The binder, a nanobody, covers a patch of a GNAT family acetyltransferase from Bacillota where helices, loops and strands meet. Aromatic side chains are plentiful on this surface, with charged and polar ones among them. All structures and binding effects here are computed predictions, not measurements, and may be mistaken.

Target sequence: MKFEPIDIKKHRDYIILFRRDSFVVSFGTDEEFGDEEEYLNWIKASASEFPDGFVMAWEDEIPIGQIELTIRKYEGKTIGYTNLYYLIPEKRGLGLGKELHRYALQFFRKHGISEYHLRVSPSNQ

Starting nanobody: QVQLQESGGGLVQAGGSLRLSCAASGNTFEINGIGWYRQAPGKEREFVAAIVEEGFTAYADSVKGRFTISRDNAKNTVYLQMNSLKPEDTAVYYCASDGLEYWGQGTQVTVSS

The predicted pose of the binder on its target:
């Protein structure tokens, strides 16, 4: 599994598809999620500071997942946060969620974050 | 540990409005989003609306344009504004965390014709 920064211009459709499918996994709905442009603008703005927090996962040039990580101020502390762990359905239940988790831990350590809140989403079992 | 508590249910005439609240307490860092679900007597529980921490939302087709989900991060509270209510909206409404791990106790909504 290889992680590369999200490229909105090249992979817009995958980015939207993966986030929409994350709602299926998290809430059991395949309905249209909100404003797609608002989401993409949020990625662009958030990734401007930490591009390595917004990555797509690849196998053999095929996109198989997505990770979104932020670093936020909360009550005077700087805290790491996992906004999205996503794997396509075909890659779930294979233990690949541990690789997403390992990437997130490395990212937080790389950026000097000692306090972080990590959640394993159902999509990365 | 996270606790979720619904409030704001009640009896309302068709065409009326109600606002439900889902207050989260405990280790609220464990949750990334809140969904609303409803269950009418003798029916399966169904999805209504969801919102994630970033503010992105989803709605069931049956409630689009009538219901609005929103979030107040400072209060750790998610709201469901229900407008143009119909008798078919009568149900117990539950909030749940993403992944469906934590559930509230439910709040009754009754829409009379």
């Amino acid at each position: 599994m290889k992680f590369e920064p999200i490229d909105i211009k090249k992979h817009r459709d995958y980015i939207i598809l993966f986030r929409r499918d994350s709602f299926v996994v998290s809430f059991g709905t395949d309905e249209e999620f909100g404003d797609e442009e608002e989401y993409l603008n949020w990625i662009k703005a958030s990734a401007s500071e930490f591009p390595d927090g917004f990555v797509m996962a690849w196998e053999d040039e095929i996109p198989i997942g997505q990770i979104e990580l932020t670093i936020r101020k909360y009550e005077g502390k700087t805290i790491g946060y996992t906004n999205l762990y996503y794997l396509i359905p075909e890659k779930r239940g294979l233990g690949l969620g541990k690789e997403l988790h390992r990437y997130a831990l490395q990212f937080f350590r790389k950026h000097g974050i000692s306090e972080y809140h990590l959640r394993v989403s159902p999509s990365n079992q | 540990q996270v606790q979720l508590q619904e409030s704001g249910g009640g009896l309302v005439q068709a065409g009326g409005s109600l606002r439900l609240s889902c207050a989260a307490s405990g280790n609220t860092f464990e949750i990334n989003g809140i969904g609303w679900y409803r269950q009418a007597p003798g029916k399966e529980r169904e999805f209504v609306a969801a919102i994630v921490e970033e503010g992105f939302t989803a709605y069931a087709d049956s409630v689009k344009g009538r219901f609005t989900i929103s979030r107040d991060n400072a209060k750790n509270t998610v709201y469901l504004q229900m407008n143009s209510l119909k008798p078919e909206d009568t149900a117990v409404y539950y909030c749940a965390s993403d992944g469906l791990e934590y559930w509230g106790q439910g709040t009754q909504v009754t829409v009379s014709s």

Residues are numbered sequentially along each chain, not by an antibody scheme. Every mutation is made in the nanobody, and each mutant is compared with the reference, the best design up to that point.

## Mutant 1

What does I51Y, in CDR2, do to binding?

Prediction: The mutant is a poorer predicted binder. Ile51 only grazes the target's Phe27, and with tyrosine there the complex cannot be modelled reliably. The ring may disturb the nanobody's own packing.

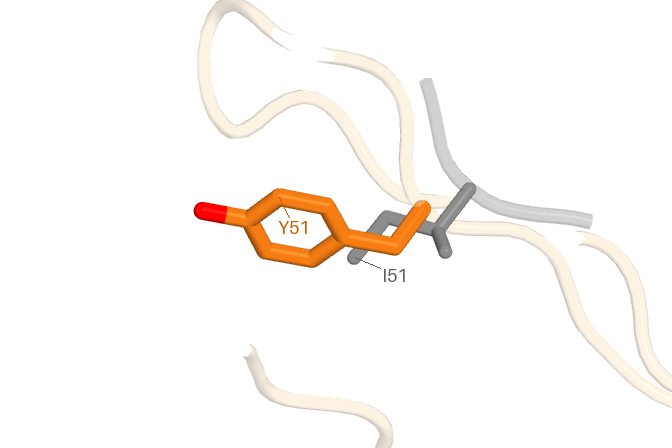
I51Y, with no target residue near enough to draw; close-ups show the old side chain in gray, the new in orange and target residues in blue. Here and below, any dashes link polar atoms that lie close in one sampled model; only those that persist from model to model count as bonds in the text.

## Mutant 2

How does E53I, also in CDR2, compare?

Prediction: Predicted affinity rises. Glu53 forms a salt bridge with the target's Arg72, whereas isoleucine just brushes Arg72 and Asn83. The contacts do not explain the gain, though an exposed salt bridge can be worth little when water competes for both charges. E53I joins the reference.

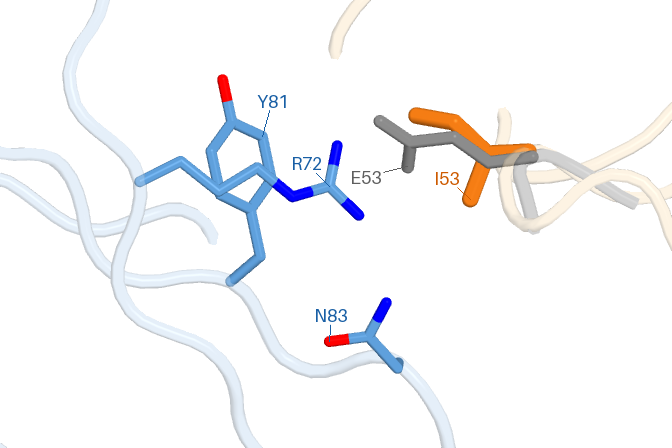
E53I with target residues Arg72, Tyr81 and Asn83.

## Mutant 3

What follows from G35T in CDR1?

Prediction: Predicted binding is greatly reduced. Gly35 lies at the edge of the target's Phe27, and the threonine mutant has no dependable binding pose. A branched side chain may crowd the space that this ring occupies.

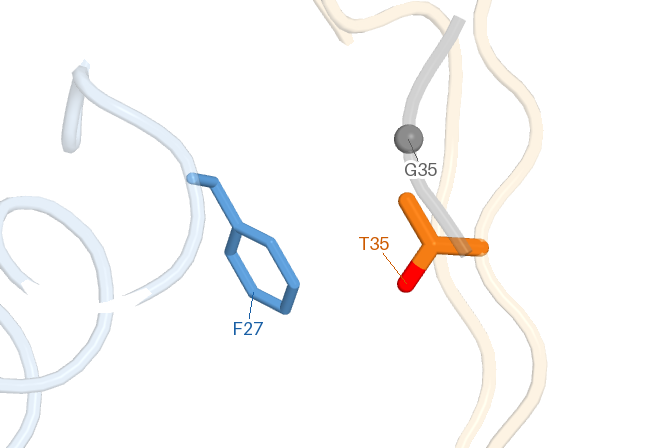
G35T with the target's Phe27.

## Mutant 4

What is the effect of T28I in CDR1?

Prediction: The mutant is expected to be a stronger binder. Neither threonine nor isoleucine keeps steady contact with the target, so the cause is unclear; an effect on loop shape is possible. T28I is carried forward alongside E53I.

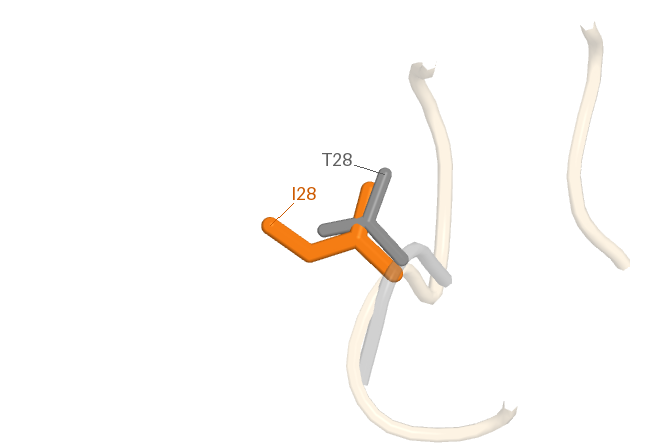
T28I, with no target residue near enough to draw.

## Mutant 5

How does Y59W, in CDR2, fare?

Prediction: Predicted affinity falls sharply. Tyr59 lightly touches the target's Glu31. Trp59 lies against target Gly34 and makes a backbone hydrogen bond with Glu32, while the binder's Phe56 gains contact with target Arg19. These additions do not account for the loss, although the bulky indole may shift how the partners sit.

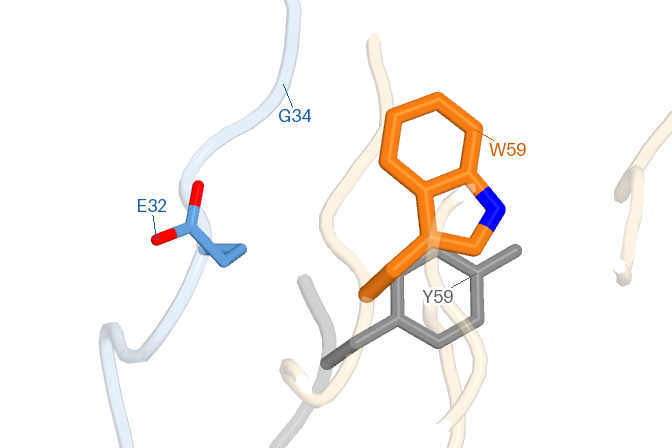
Y59W with target residues Glu32 and Gly34.

## Mutant 6

What happens with D98S in CDR3?

Prediction: Predicted binding is essentially unchanged. Serine keeps Asp98's contact with the target's Phe27 but gives up a salt bridge to Arg119. The binder's Leu100 gains contact with Phe27, and its Phe29 loses contact with target Tyr74. The salt bridge seems dispensable, or its loss is offset. Asp98 stays.

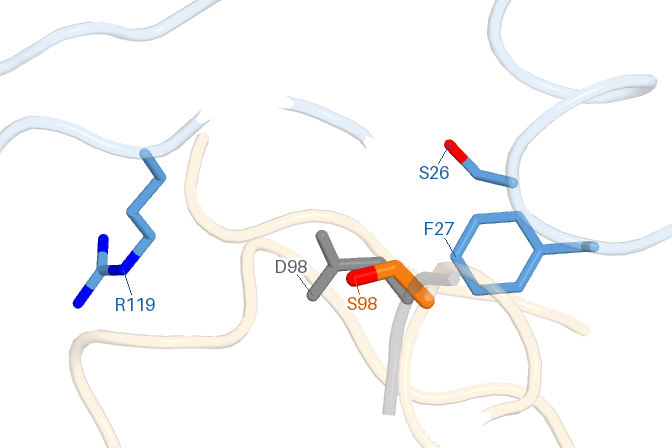
D98S with target residues Ser26, Phe27 and Arg119.

## Mutant 7

Back in CDR2, what does Y59L do?

Prediction: Predicted affinity stays about level. Leucine skims the target's Glu31 much as tyrosine does. The position apparently needs no aromatic ring, which suggests that tryptophan's difficulty is its size or shape. Tyr59 is retained.

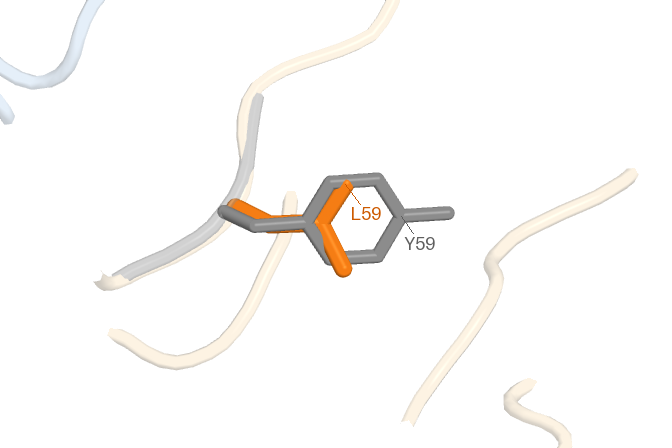
Y59L, with no target residue near enough to draw.

## Mutant 8

How does binding respond to E54F in CDR2?

Prediction: This is a far poorer predicted binder. Glu54 forms a salt bridge with the target's Arg19, hydrogen-bonds to Asn83 and rests against Trp42. Phenylalanine can supply neither polar interaction, which may be why no trustworthy pose emerges.

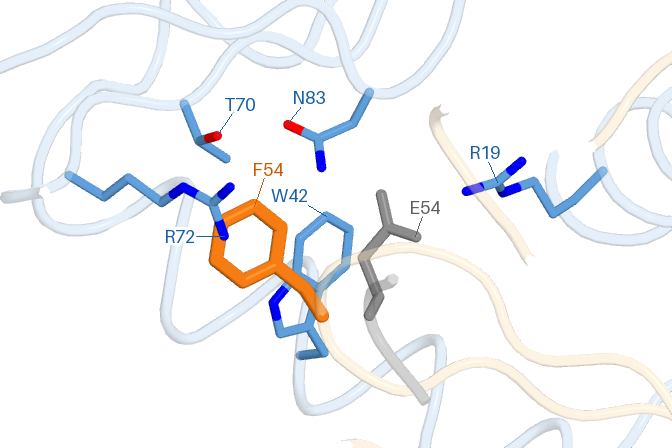
E54F with target residues Arg19, Trp42 and Asn83.

## Mutant 9

What comes of V52Y in CDR2?

Prediction: The mutant is expected to be a weaker binder. Both valine and tyrosine nestle against the target's Phe23 and Phe27, and in the mutant the binder's Phe47 and Ala50 also reach Phe23. The extra contact brings no benefit, perhaps because compact valine already fills the space.

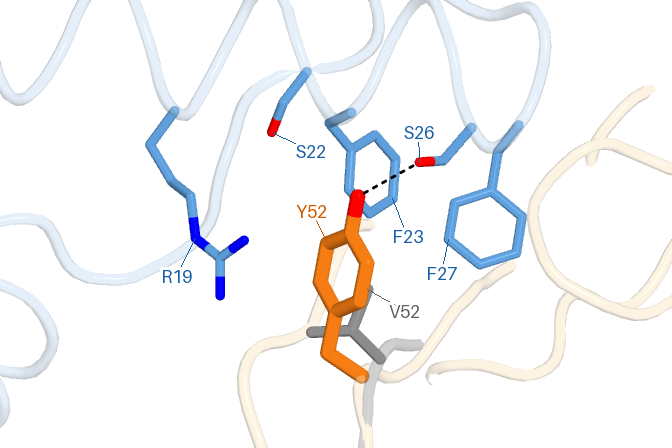
V52Y with target residues Phe23 and Phe27.

## Mutant 10

What does G99E do in CDR3?

Prediction: Predicted binding is about the same. Glutamate preserves Gly99's backbone hydrogen bond with the target's Ser26, and it also touches and hydrogen-bonds to Ser121. The cost of losing glycine's flexibility may cancel the new bond. The reference keeps Gly99.

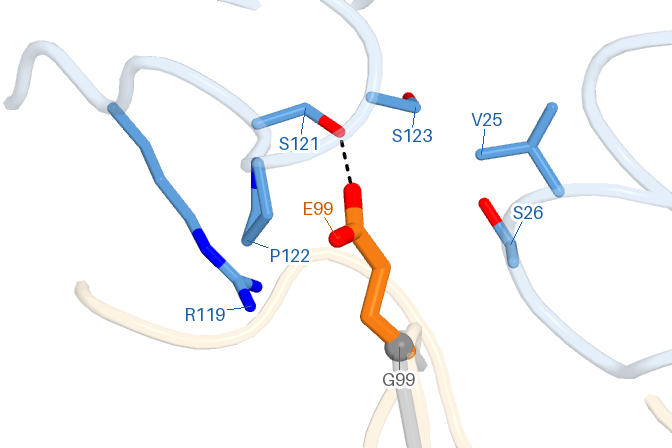
G99E with target residues Ser26, Arg119 and Ser121.

## Mutant 11

What is the result of A58P in CDR2?

Prediction: Predicted affinity falls steeply. Ala58 sits against the target's Phe23, while the proline mutant cannot be placed with confidence. Proline restricts the backbone and may distort the neighbouring binder residue Thr57, whose backbone hydrogen-bonds to target Gly34.

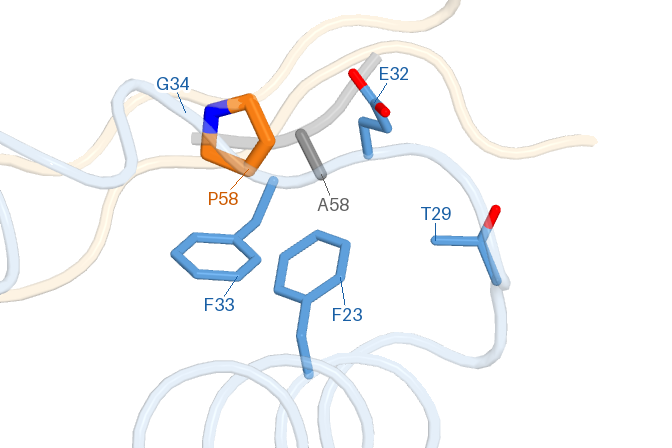
A58P with target residues Phe23, Phe33 and Gly34.

## Mutant 12

And A58R, at the same position?

Prediction: Predicted binding is reduced. Arginine keeps the contact with target Phe23, extends to Glu32 and Phe33, and hydrogen-bonds to the backbone of Glu31. However, it brings its positive charge up against the target's Arg20, and the bond between binder Thr57 and target Gly34 disappears. Both substitutions suggest that a small residue with an ordinary backbone fits best.

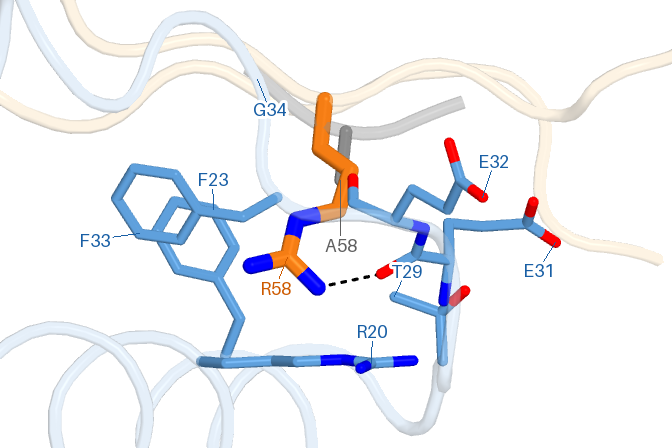
A58R with target residues Arg20, Phe23, Glu31, Glu32 and Phe33.

## Mutant 13

How does G33R, in CDR1, compare?

Prediction: The mutant is a better predicted binder. Gly33 hardly reaches the target's Phe27. Arginine lies along Phe23 and Phe27, and hydrogen-bonds to Ser22, Ser26 and the backbone of Ser22 and Asn83. Its long stem and polar tip plausibly suit a site of aromatic rings and oxygen atoms.

Nearby contacts rearrange. The binder's Ala50 gains target Phe33, its Asp98 trades Phe27 for a hydrogen bond with Ser26, its Ala58 leaves Phe23, and its Glu54 loses the salt bridge to Arg19. G33R joins T28I and E53I in the reference.

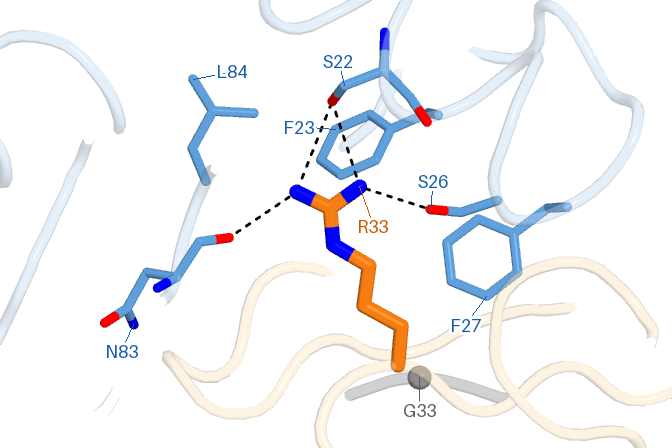
G33R with target residues Ser22, Phe23, Ser26, Phe27 and Asn83.

## Mutant 14

What does E54H do in CDR2?

Prediction: The mutant is expected to be a much weaker binder. Glu54 still touches the target's Trp42 and hydrogen-bonds to Asn83, despite the like charge of target Glu68 nearby. Histidine, like phenylalanine, yields no convincing pose. With the Arg19 salt bridge already gone, the Asn83 bond or a poor fit for rings is the likelier explanation.

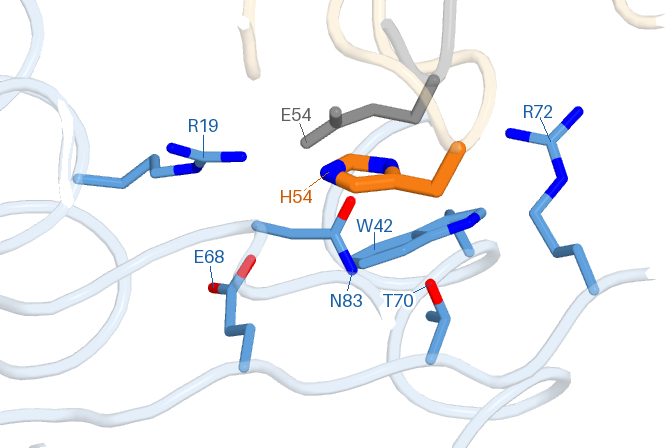
E54H with target residues Trp42, Glu68 and Asn83.

## Mutant 15

How does F56G, in CDR2, turn out?

Prediction: Predicted binding is strongly reduced. Phe56 presses against Glu38, Tyr39 and Trp42 on a target helix. Glycine removes that aromatic packing and may loosen the loop, and the modelled complex becomes uncertain.

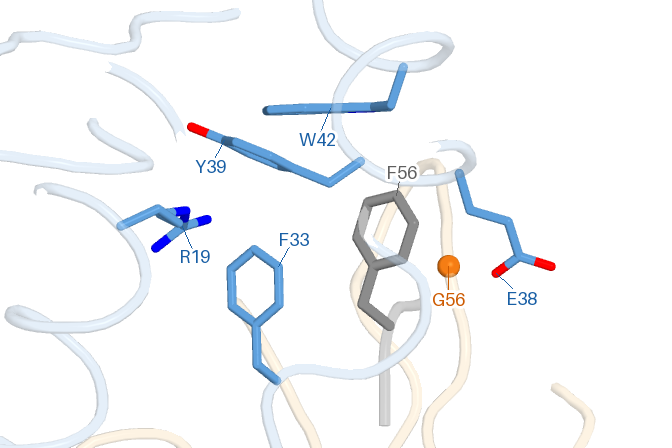
F56G with target residues Glu38, Tyr39 and Trp42.

## Mutant 16

What follows from A50Y in CDR2?

Prediction: Predicted affinity falls a long way. Ala50 tucks against the target's Phe27 and Phe33, and the tyrosine mutant finds no reliable pose. There is probably room for a methyl group here but not for another ring.

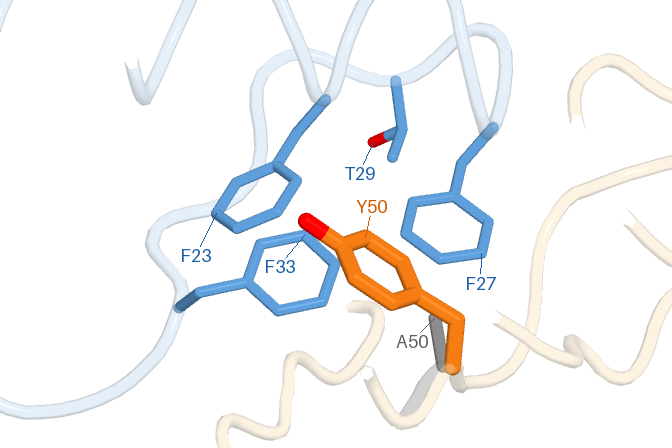
A50Y laid onto the reference pose, with target residues Phe23, Phe27 and Phe33.

## Mutant 17

Returning to CDR1, what does G35F do?

Prediction: It makes a much poorer predicted binder. Phenylalanine replaces glycine's faint contact with target Phe27 and, like threonine, leaves the binding pose unresolved. Both results suggest that the position has little room for a side chain.

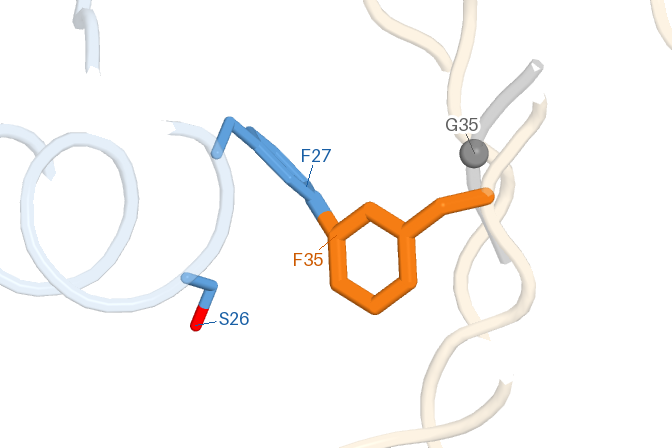
G35F with target residues Ser26 and Phe27.

## Mutant 18

What is the effect of G99L in CDR3?

Prediction: Predicted binding is heavily reduced. Gly99 makes its backbone hydrogen bond with target Ser26, whereas leucine gives no credible complex. Since glutamate is tolerated, having a side chain is not itself the obstacle. Leucine's branched, nonpolar one may be ill suited to these largely polar surroundings.

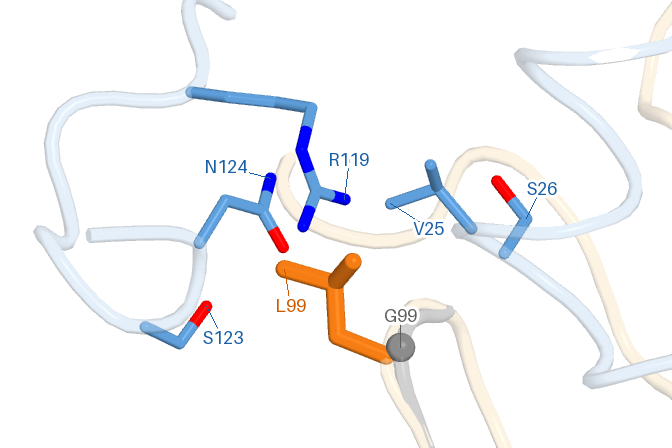
G99L laid onto the reference pose, with target residues Val25, Ser26 and Arg119.

## What the target wants

The best design overall carries T28I, G33R and E53I. It is a far better predicted binder than the starting nanobody, and its interface is modelled with confidence.

Final nanobody: QVQLQESGGGLVQAGGSLRLSCAASGNIFEINRIGWYRQAPGKEREFVAAIVIEGFTAYADSVKGRFTISRDNAKNTVYLQMNSLKPEDTAVYYCASDGLEYWGQGTQVTVSS

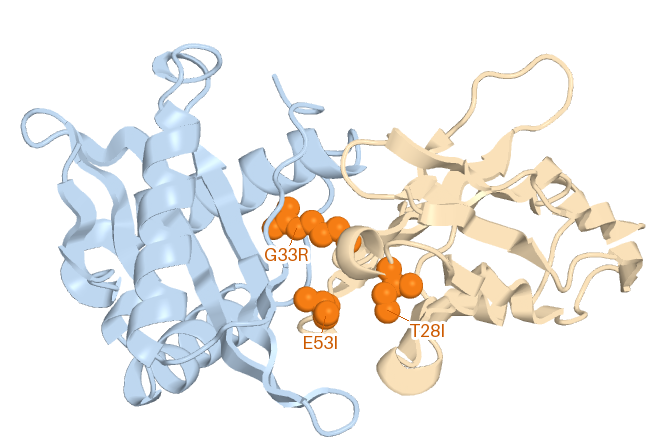
The final complex, with the target pale blue, the binder pale orange and side chains that differ from the start as orange spheres.

The predictions favor a close fit around the target's Phe23, Phe27 and Phe33. On the binder, that means glycine at 35, alanine at 50 and 58, and compact valine at 52, with arginine at 33 reaching past the rings to hydrogen-bond with target Ser22, Ser26 and Asn83. They also favor aromatic Phe56 against the target's Tyr39 and Trp42, and polar Glu54 beside its Asn83. Backbone hydrogen bonds from binder Thr57 to target Gly34 and from binder Gly99 to target Ser26 appear worth preserving. Isoleucine is preferred at binder positions 28 and 53, for reasons the contacts leave open, and the salt bridges from 53 and 98 seem optional.

In the binder, the predictions argue against added bulk at 35, 50, 51 and 52, rings at 54, removing the ring at 56, proline or arginine at 58, tryptophan at 59 and leucine at 99. Additional contacts alone do not ensure better predicted binding on this surface.